Designing a minibinder for a bacterial MOSC domain-containing protein

The surface this binder covers, on a bacterial MOSC domain-containing protein, is made of short stretches of strand and their neighbouring loops. It offers an exposed strand edge, a patch of valine and leucine, several amide side chains, and a glutamate close to an arginine.

Target sequence: MGATVKHRSRVRRDPTQPNLRQVHLIHAELHDELRSRGFDVAAGDMGENVTTRGVDLLALPAGARLHVGGDAVVELTGLRNPCKQLDGLQQGLMGAVIDRDESGRLIRKAGVMAVVVASGELRAGDAIRVELPARPQRALEPV

Starting binder, 64 residues: QEIEVTPEIERQAKEALREKNPNARYLYARAYLHGEDTIVVLVYYKDAKGEPALRLALLPWRRR

Backbone model:
């Protein structure tokens, strides 16, 4: 990517970069929250490949690895940006997965993206073990 | 980058699935560039109990 007009940084996705969005994970606690607010959502409805429970995915640092079942490993790369296609599923759903913190910063709740680092099976009920990355750790950002 | 699941990729996905899950029923696959000479294929299937499952398969890939 070239000059400042195309932005002096590589904040935007560069077509030569590796794909950082292979697996979309959402924790089922989001579905519980959304259902309590009147939305009708279940595992997979928002397009995610994997629905977890008992892991606060949004709080994990970038580079955290999830060991699922016996062999599979994925590595978190960023937050999933919600898109307006969610409103096509149910009106207001895109807005429901966005919050703001006390300082007005956007909180994206539509799950996380990951890349595969080891082959394996993902089955319902598989245990998940979290492996944190080396310090310094950084929060997930939209990818 | 998500890439098209060609017949060759689908064959490899079915082989990868069957190798570890001989009684699984293949549904479909999605594929992504992973490294210089690899792809990752997400293989959606029904396991022997009929439950939905997913195999993450890292496969060699040759540019043509």
């Amino acid at each position: 990517m070239g000059a400042t007009v195309k932005h002096r940084s590589r904040v935007r996705r560069d077509p030569t970069q590796p794909n950082l969005r292979q697996v979309h994970l959402i924790h089922a606690e989001l579905h519980d929250e959304l259902r309590s607010r009147g939305f009708d959502v279940a595992a997979g409805d928002m397009g995610e490949n994997v629905t977890t429970r008992g892991v606060d995915l949004l709080a994990l640092p970038a580079g955290a690895r999830l060991h699922v079942g016996g062999d599979a490993v994925v590595e978190l790369t960023g937050l999933r940006n919600p898109c307006k296609q969610l409103d096509g599923l149910q009106q207001g759903l895109m807005g429901a997965v966005i919050d703001r913190d006390e300082s007005g910063r956007l909180i994206r709740k539509a799950g996380v993206m990951a890349v595969v680092v080891a082959s394996g099976e993902l089955r319902a009920g598989d245990a998940i073990r979290v492996e944190l990355p080396a310090r310094p750790q950084r929060a997930l950002e939209p990818v | 980058q998500e890439i098209e699941v060609t017949p060759e990729i689908e064959r490899q996905a079915k082989e990868a699935l069957r190798e570890k899950n001989p009684n699984a029923r293949y549904l479909y696959a999605r594929a992504y560039l992973h490294g210089e000479d690899t792809i990752v294929v997400l293989v959606y299937y029904k396991d022997a109990k009929g439950e939905p499952a997913l195999r993450l398969a890292l496969l060699p890939w040759r540019r043509r």

The binder's third strand pairs with target G120 and L122, while its first two strands reach target Q22, N49 and V116. All structures and outcomes here are computed rather than measured, so read every effect on binding as a prediction.

Each design makes changes to the reference, meaning the best binder so far, and is compared with it. Residues belong to the binder unless marked as the target's.

1. Problem: Identify the impact of Y32->A/L56->S/L58->D on binding strength. Solution: Predicted strength falls sharply, and the starting binder remains the reference. There, Y32 on the first strand rests against target Q22, while L56 and L58 on the third cover target V116, A118 and L122 between them. The new design has no reliable pose. Replacing leucines with polar groups over a hydrophobic patch is a plausible cause, although the three changes cannot be separated.

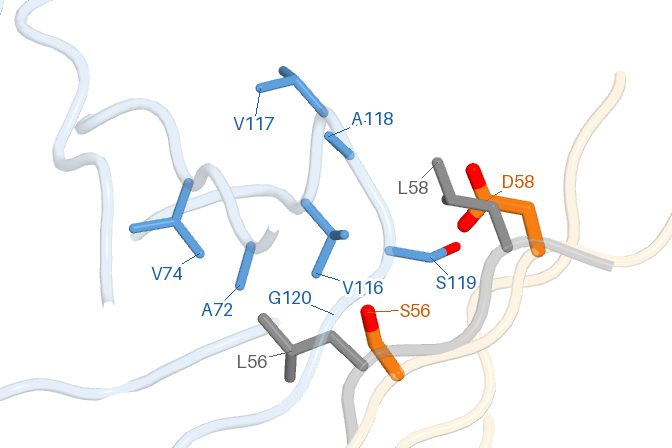
L56->S and L58->D laid onto the reference pose near target V116 and A118, with old side chains gray, new ones orange and target residues blue. Dashes in these pictures mark polar contacts in a single prediction; only those that persist from model to model count as bonds in the text.

2. Problem: Does L33->N/L54->H/R55->Y leave binding unchanged? Solution: No, predicted binding drops a long way, and the binder cannot be placed with confidence. In the reference, first-strand L33 only grazes the target, but on the third strand L54 pairs with and lies against target L122, and R55 forms a salt bridge with target E121. Giving up both a hydrophobic contact and a charge pair may undermine this strand.

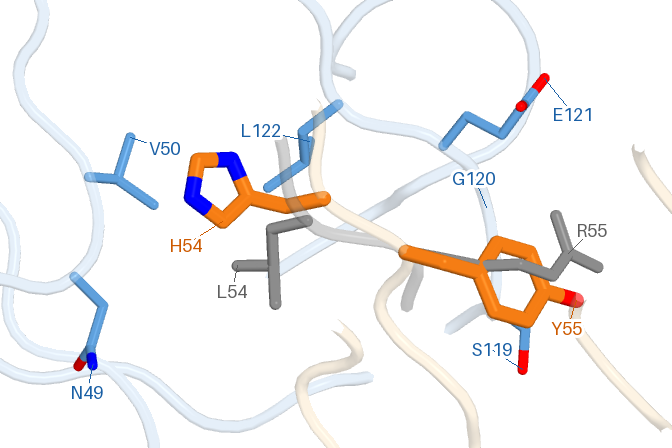
L54->H and R55->Y beside target E121 and L122.

3. Problem: Rate K20->A/N21->D/L33->P as a modification to binding. Solution: Harmful, the prediction says. Helix position 20 skims target E121 either way. Loop residue N21 hydrogen-bonds to target E121 and R123, whereas D21 holds only the arginine, through a salt bridge. P33 and L56 gain backbone hydrogen bonds to target Q22 and S119 respectively, but Y45 loses its bond to target E121. Weaker engagement of that glutamate may outweigh the gains.

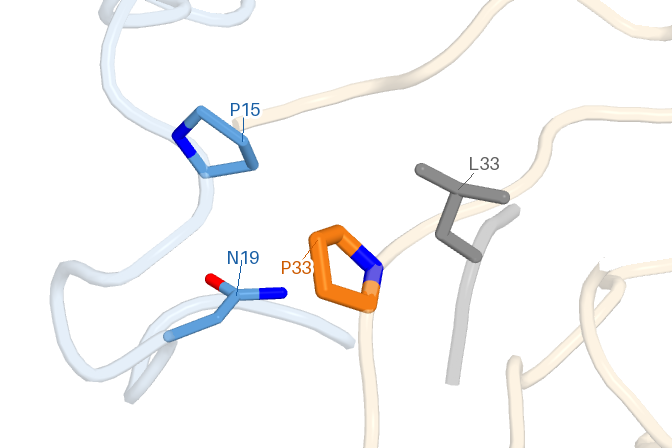
L33->P with target P15 and N19.

4. Problem: Should Y32->L/Y45->F/L56->R be avoided? Solution: As a set, yes: modelled binding is far weaker, and no dependable pose emerges. The changes alter the side chain against target Q22, remove the second-strand hydroxyl that bonds to target E121, and put a charge where L56 meets target V116 and L122. Burying arginine is generally costly, which makes it the leading suspect.

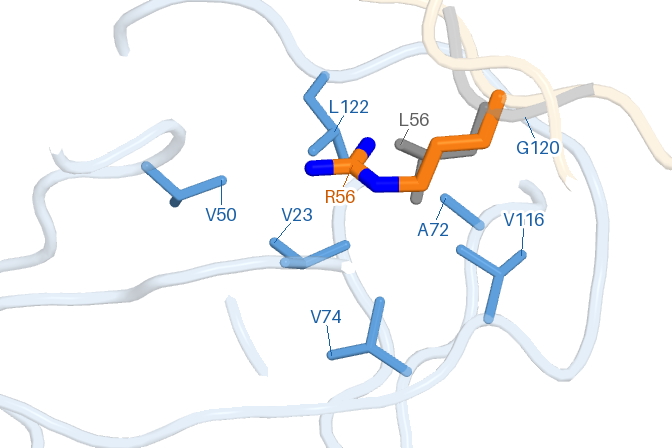
L56->R laid onto the reference pose among target V74, V116 and L122.

5. Problem: How is the thermodynamic favourability of binding affected by A53->R? Solution: It is predicted to go down. A53, on the third strand, lightly brushes target L122 and R123. The new arginine presses against target R123, bringing two positive charges together, and N21 loses its hydrogen bond to that residue. Repulsion probably costs more than a new contact between Y32 and target N19 returns.

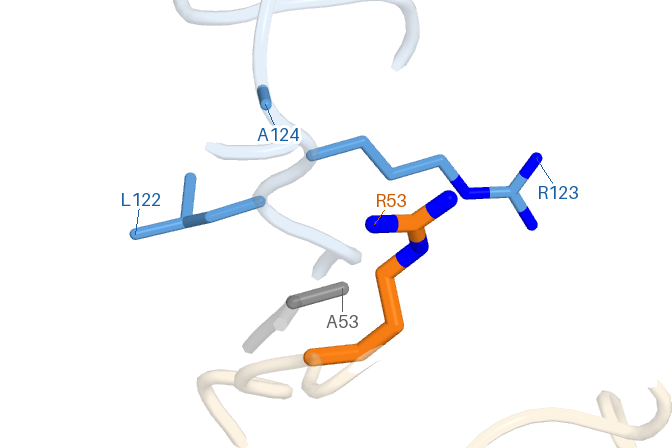
A53->R next to target L122, R123 and A124.

6. Problem: Identify the impact of L56->M on binding strength. Solution: Computed strength decreases. Methionine keeps the backbone bond to target G120 and the contacts with target V116 and L122, and reaches further, to target A72 and V74. Y45 gains a hydrogen bond to target R123, but L54 stops packing against target L122. Despite its extra contacts, the flexible chain seems to fit less well than compact leucine.

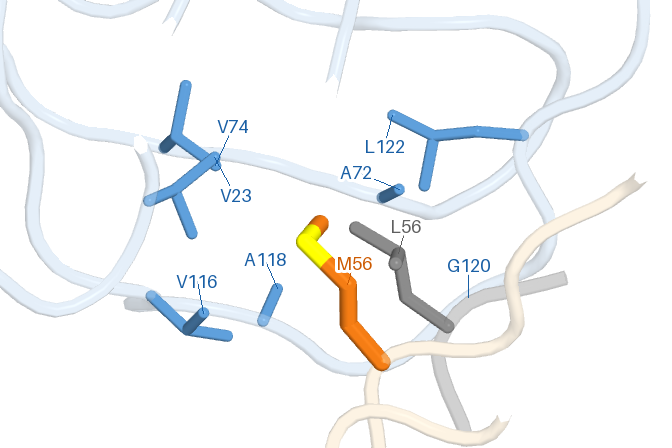
L56->M among target A72, V74, V116 and L122.

7. Problem: Does N21->Y/L56->H/A57->S leave binding unchanged? Solution: No, expected binding falls steeply, with no trustworthy pose. A57 has little contact to lose, but the N21 amide bonds to target E121 and R123, and L56 sits on the hydrophobic patch. A bulky ring in the loop or a polar histidine on that patch could each account for the loss.

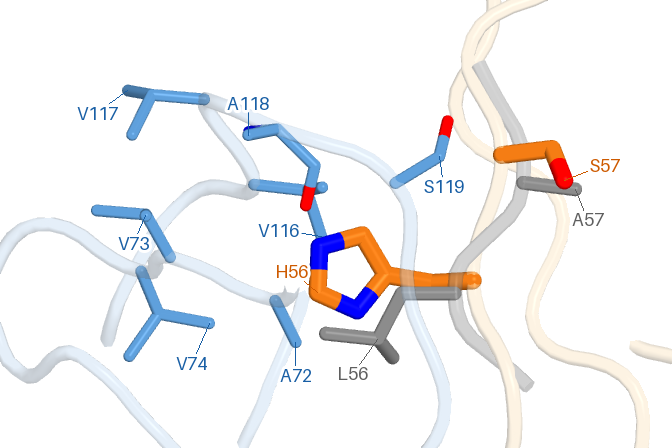
L56->H and A57->S laid onto the reference pose near target V74, V116 and S119.

8. Problem: Rate E19->A/Y32->F/Y45->F as a modification to binding. Solution: Beneficial, by prediction, and this design becomes the reference. Helix position 19 makes no lasting target contact before or after. F32 lies against target Q22 as the tyrosine does, and F45 trades a hydrogen bond to target E121 for packing against it. Both hydroxyls appear dispensable, but the contacts do not reveal which change brings the gain.

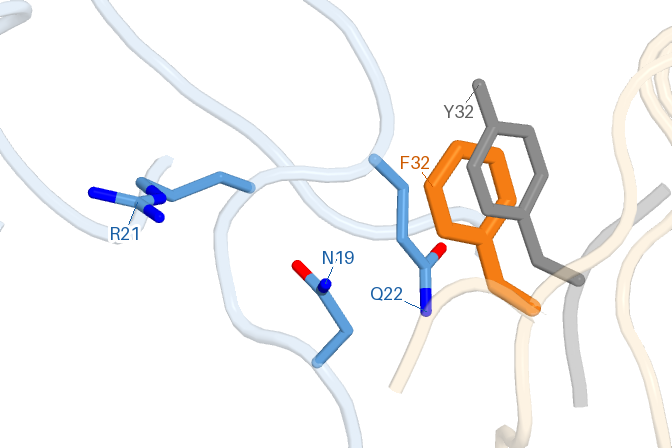
Y32->F beside target N19, R21 and Q22.

9. Problem: Should Q1->N be avoided? Solution: Not necessarily; it is predicted to be about neutral, and the reference keeps Q1. Either amide at this end of the chain makes only glancing contact with target N19, so shortening it by one carbon probably matters little.

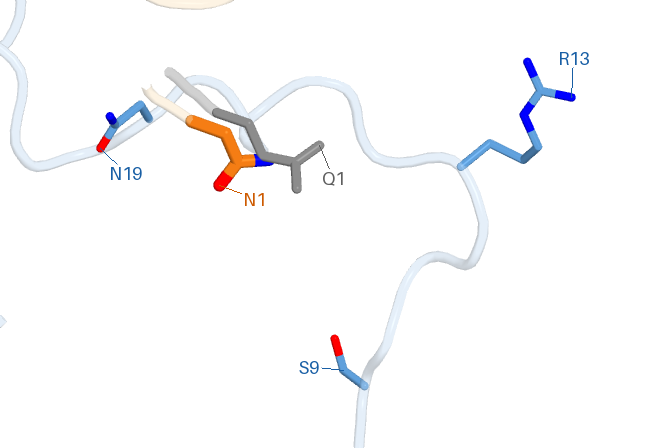
Q1->N with target S9, R13 and N19.

10. Problem: How is the favourability of binding affected by L42->E/F45->L/L58->V? Solution: It goes far down in the prediction, leaving the pose uncertain. In the reference, second-strand L42 sits loosely by target Q22, V23, N49 and V116, F45 leans on target E121, and L58 covers target V116 and A118. A carboxylate near two valines may be poorly tolerated, and the two smaller side chains may also give up packing.

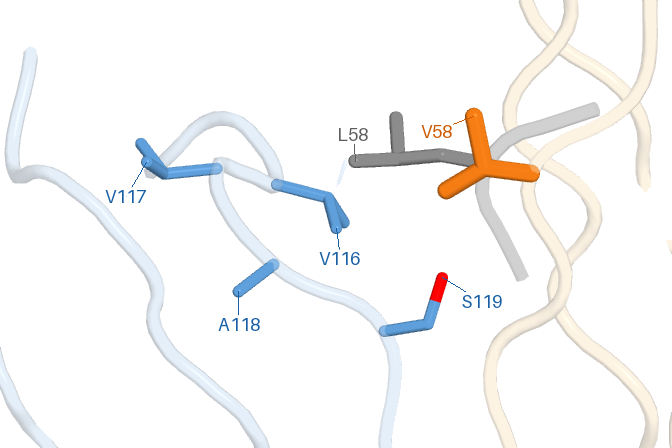
L58->V laid onto the reference pose by target V116, A118 and S119.

11. Problem: Identify the impact of A53->R on the present reference. Solution: Predicted binding strength decreases again. Where alanine hardly reaches the target, arginine now forms a salt bridge with target E121, and L33 gains a backbone bond to target N19. Yet R53 still crowds target R123, and N21 again loses its bond there. The repeat suggests that a favourable charge pair does not make up for this disturbance.

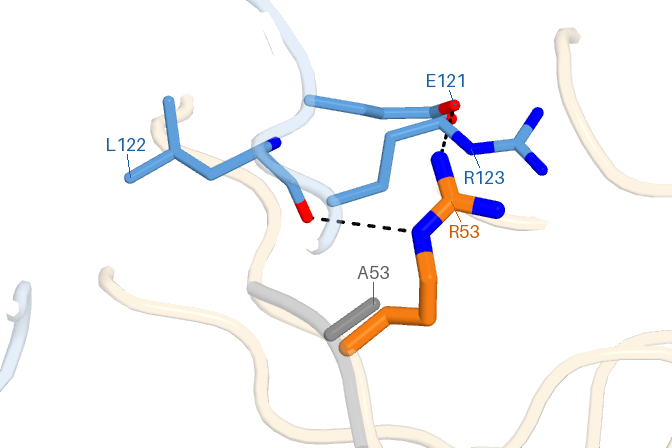
A53->R beside target E121, L122 and R123.

12. Problem: Does V40->L leave binding unchanged? Solution: No, modelled binding goes down. Both side chains at this second-strand position touch target Q22 and V116, but with leucine, F32 loses its packing against target Q22 and L58 against target A118. The extra bulk may hold the neighbouring strands away from the surface.

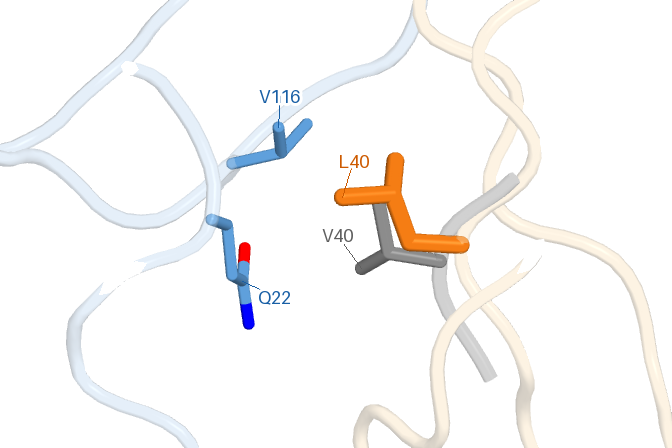
V40->L with target Q22 and V116.

13. Problem: Rate E36->P/V40->A/P52->R as a modification to binding. Solution: It is predicted to be beneficial, and all three changes enter the reference. Positions 36, in a loop, and 52, on the third strand, have no persistent target contact in either form. A40 keeps target V116 and releases target Q22. L33 gains a backbone pairing with target N19 and R55 meets target G120, while L58 leaves target A118. A small residue at 40 may let the sheet settle closer, which fits design 12, though the other changes could contribute through the fold.

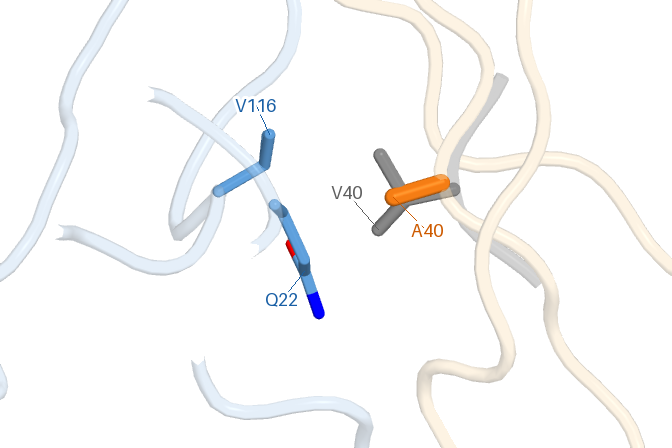
V40->A with target Q22 and V116.

14. Problem: Should Y44->R be avoided? Solution: No, it boosts predicted binding and is carried into the reference. On the second strand, Y44 hydrogen-bonds to target N49, and R44 bonds to that residue's backbone. Arginine's flexible reach and multiple donors suit a backbone carbonyl, which may explain a gain that comes despite lost packing between L54 and target L122.

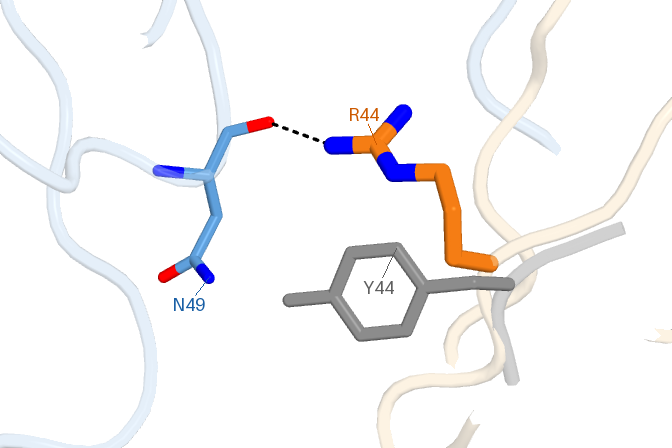
Y44->R beside target N49.

15. Problem: How is the thermodynamic favourability of binding affected by F32->L? Solution: It is essentially unaffected in the prediction, so F32 stays. Leucine lies against target N19 and Q22 just as the ring does, and L33 adds a contact with target P18. Hydrophobic bulk seems sufficient here. With F45 also tolerated, suspicion for design 4 falls more firmly on L56->R.

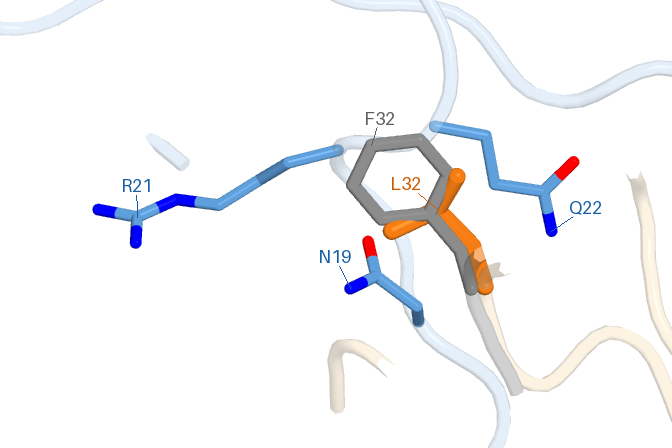
F32->L near target N19, R21 and Q22.

16. Problem: Identify the impact of L33->F/L42->I/L58->A on binding strength. Solution: Computed strength decreases greatly, and no convincing pose is found. In the reference, L33 pairs with the backbone of target N19, L42 fits against target V23 and N49, and L58 covers target V116. All three replacements are nonpolar, so size and shape are the likelier trouble, though no single position can be blamed.

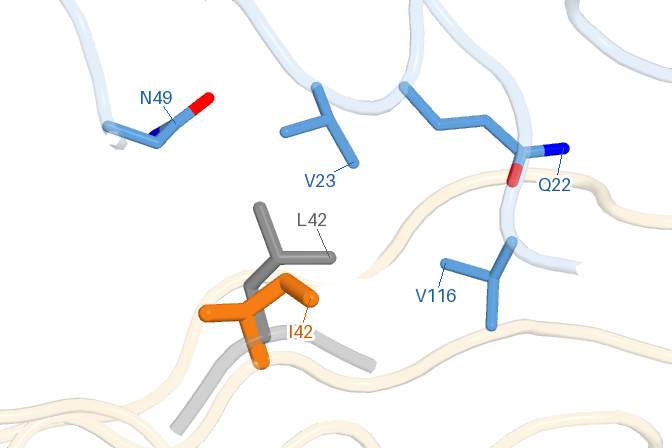
L42->I laid onto the reference pose among target Q22, V23, N49 and V116.

17. Problem: Does L42->Q/R55->Y/L58->V leave binding unchanged? Solution: No, expected binding goes down. Q42 exchanges packing against target V23 and N49 for hydrogen bonds to target N49 and the backbone of target Q22. Y55 lies over target G120 and E121 without the salt bridge, while V58 preserves leucine's contacts. Among other shifts, N21 loses its bond to target R123, and H34 switches from target Q22 to the backbone of target V116. The new contacts apparently fail to repay the lost charge pair and hydrophobic packing.

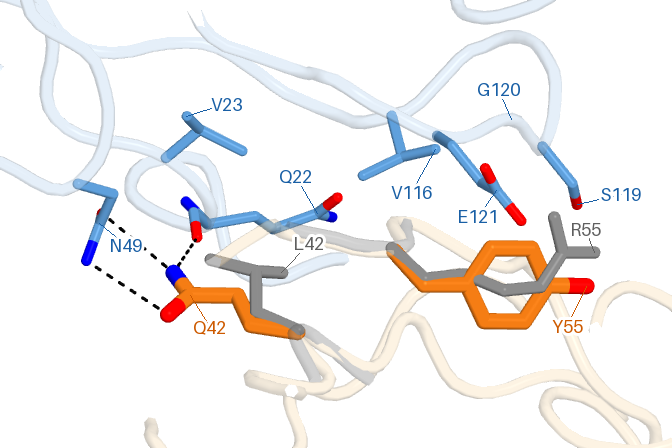
L42->Q and R55->Y with target Q22, V23, N49, G120 and E121.

18. Problem: Rate Q1->T/F32->S/L56->I as a modification to binding. Solution: Very harmful, by prediction, with no settled pose. Position 1 is peripheral, but serine removes most of the bulk facing target N19 and Q22. Isoleucine branches closer to the backbone than leucine and may fit target V116 and L122 poorly. Either or both could be responsible.

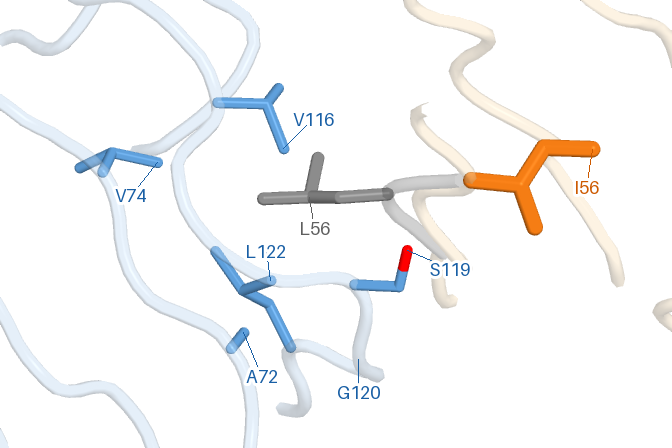
L56->I laid onto the reference pose near target V74, V116 and L122.

19. Problem: Should L33->I be avoided? Solution: Yes, predicted binding drops heavily, and the reference stands. L33 holds target N19 through a backbone hydrogen bond that isoleucine could in principle also make, yet the design has no reliable pose. The contacts do not explain so large an effect.

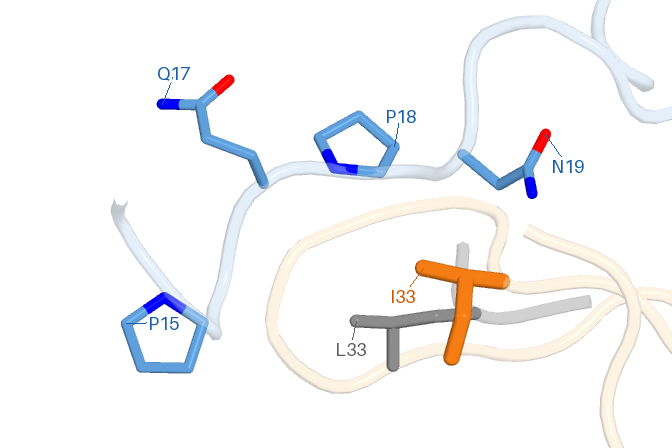
L33->I laid onto the reference pose by target P15, Q17, P18 and N19.

The best binder overall is design 14, which carries E19->A/Y32->F/E36->P/V40->A/Y44->R/Y45->F/P52->R. It is predicted to bind far better than the starting binder, with a confidently modelled interface.

Final sequence: QEIEVTPEIERQAKEALRAKNPNARYLYARAFLHGPDTIAVLVRFKDAKGERALRLALLPWRRR

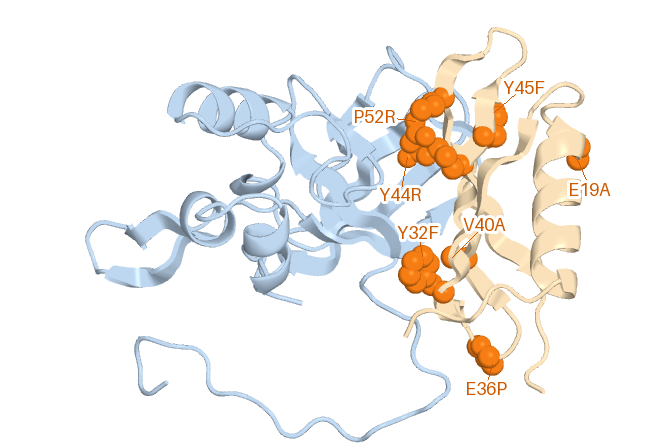
The whole final complex, with the target pale blue, the binder pale orange and side chains that differ from the start as orange spheres.

What, then, does this target want? The predictions favour a third strand whose backbone bonds to target L122, G120 and S119 through L54, L56 and L58. Leucine is the best residue tried at 56, over target V116 and L122, where even methionine does worse. Around target E121 and R123, the favoured arrangement has N21 bonding to both, F45 and positive R55 against the glutamate, and negative D47 paired with the arginine.

Across the rest of the sheet, the predictions favour a small residue at 40, leucine at 42 against target V23, and arginine at 44 for the backbone of target N49, the only gain traced to a single change. On the first strand, phenylalanine or leucine serves at 32, with L33 pairing to target N19 and H34 bonding to target Q22.

They argue against arginine at 53, extra bulk at 40 and isoleucine at 33. Less firmly, since these changes come only in combinations, they also discourage polar or charged side chains at 42, 54, 56 and 58, very small ones at 32, and loss of the positive charge at 55.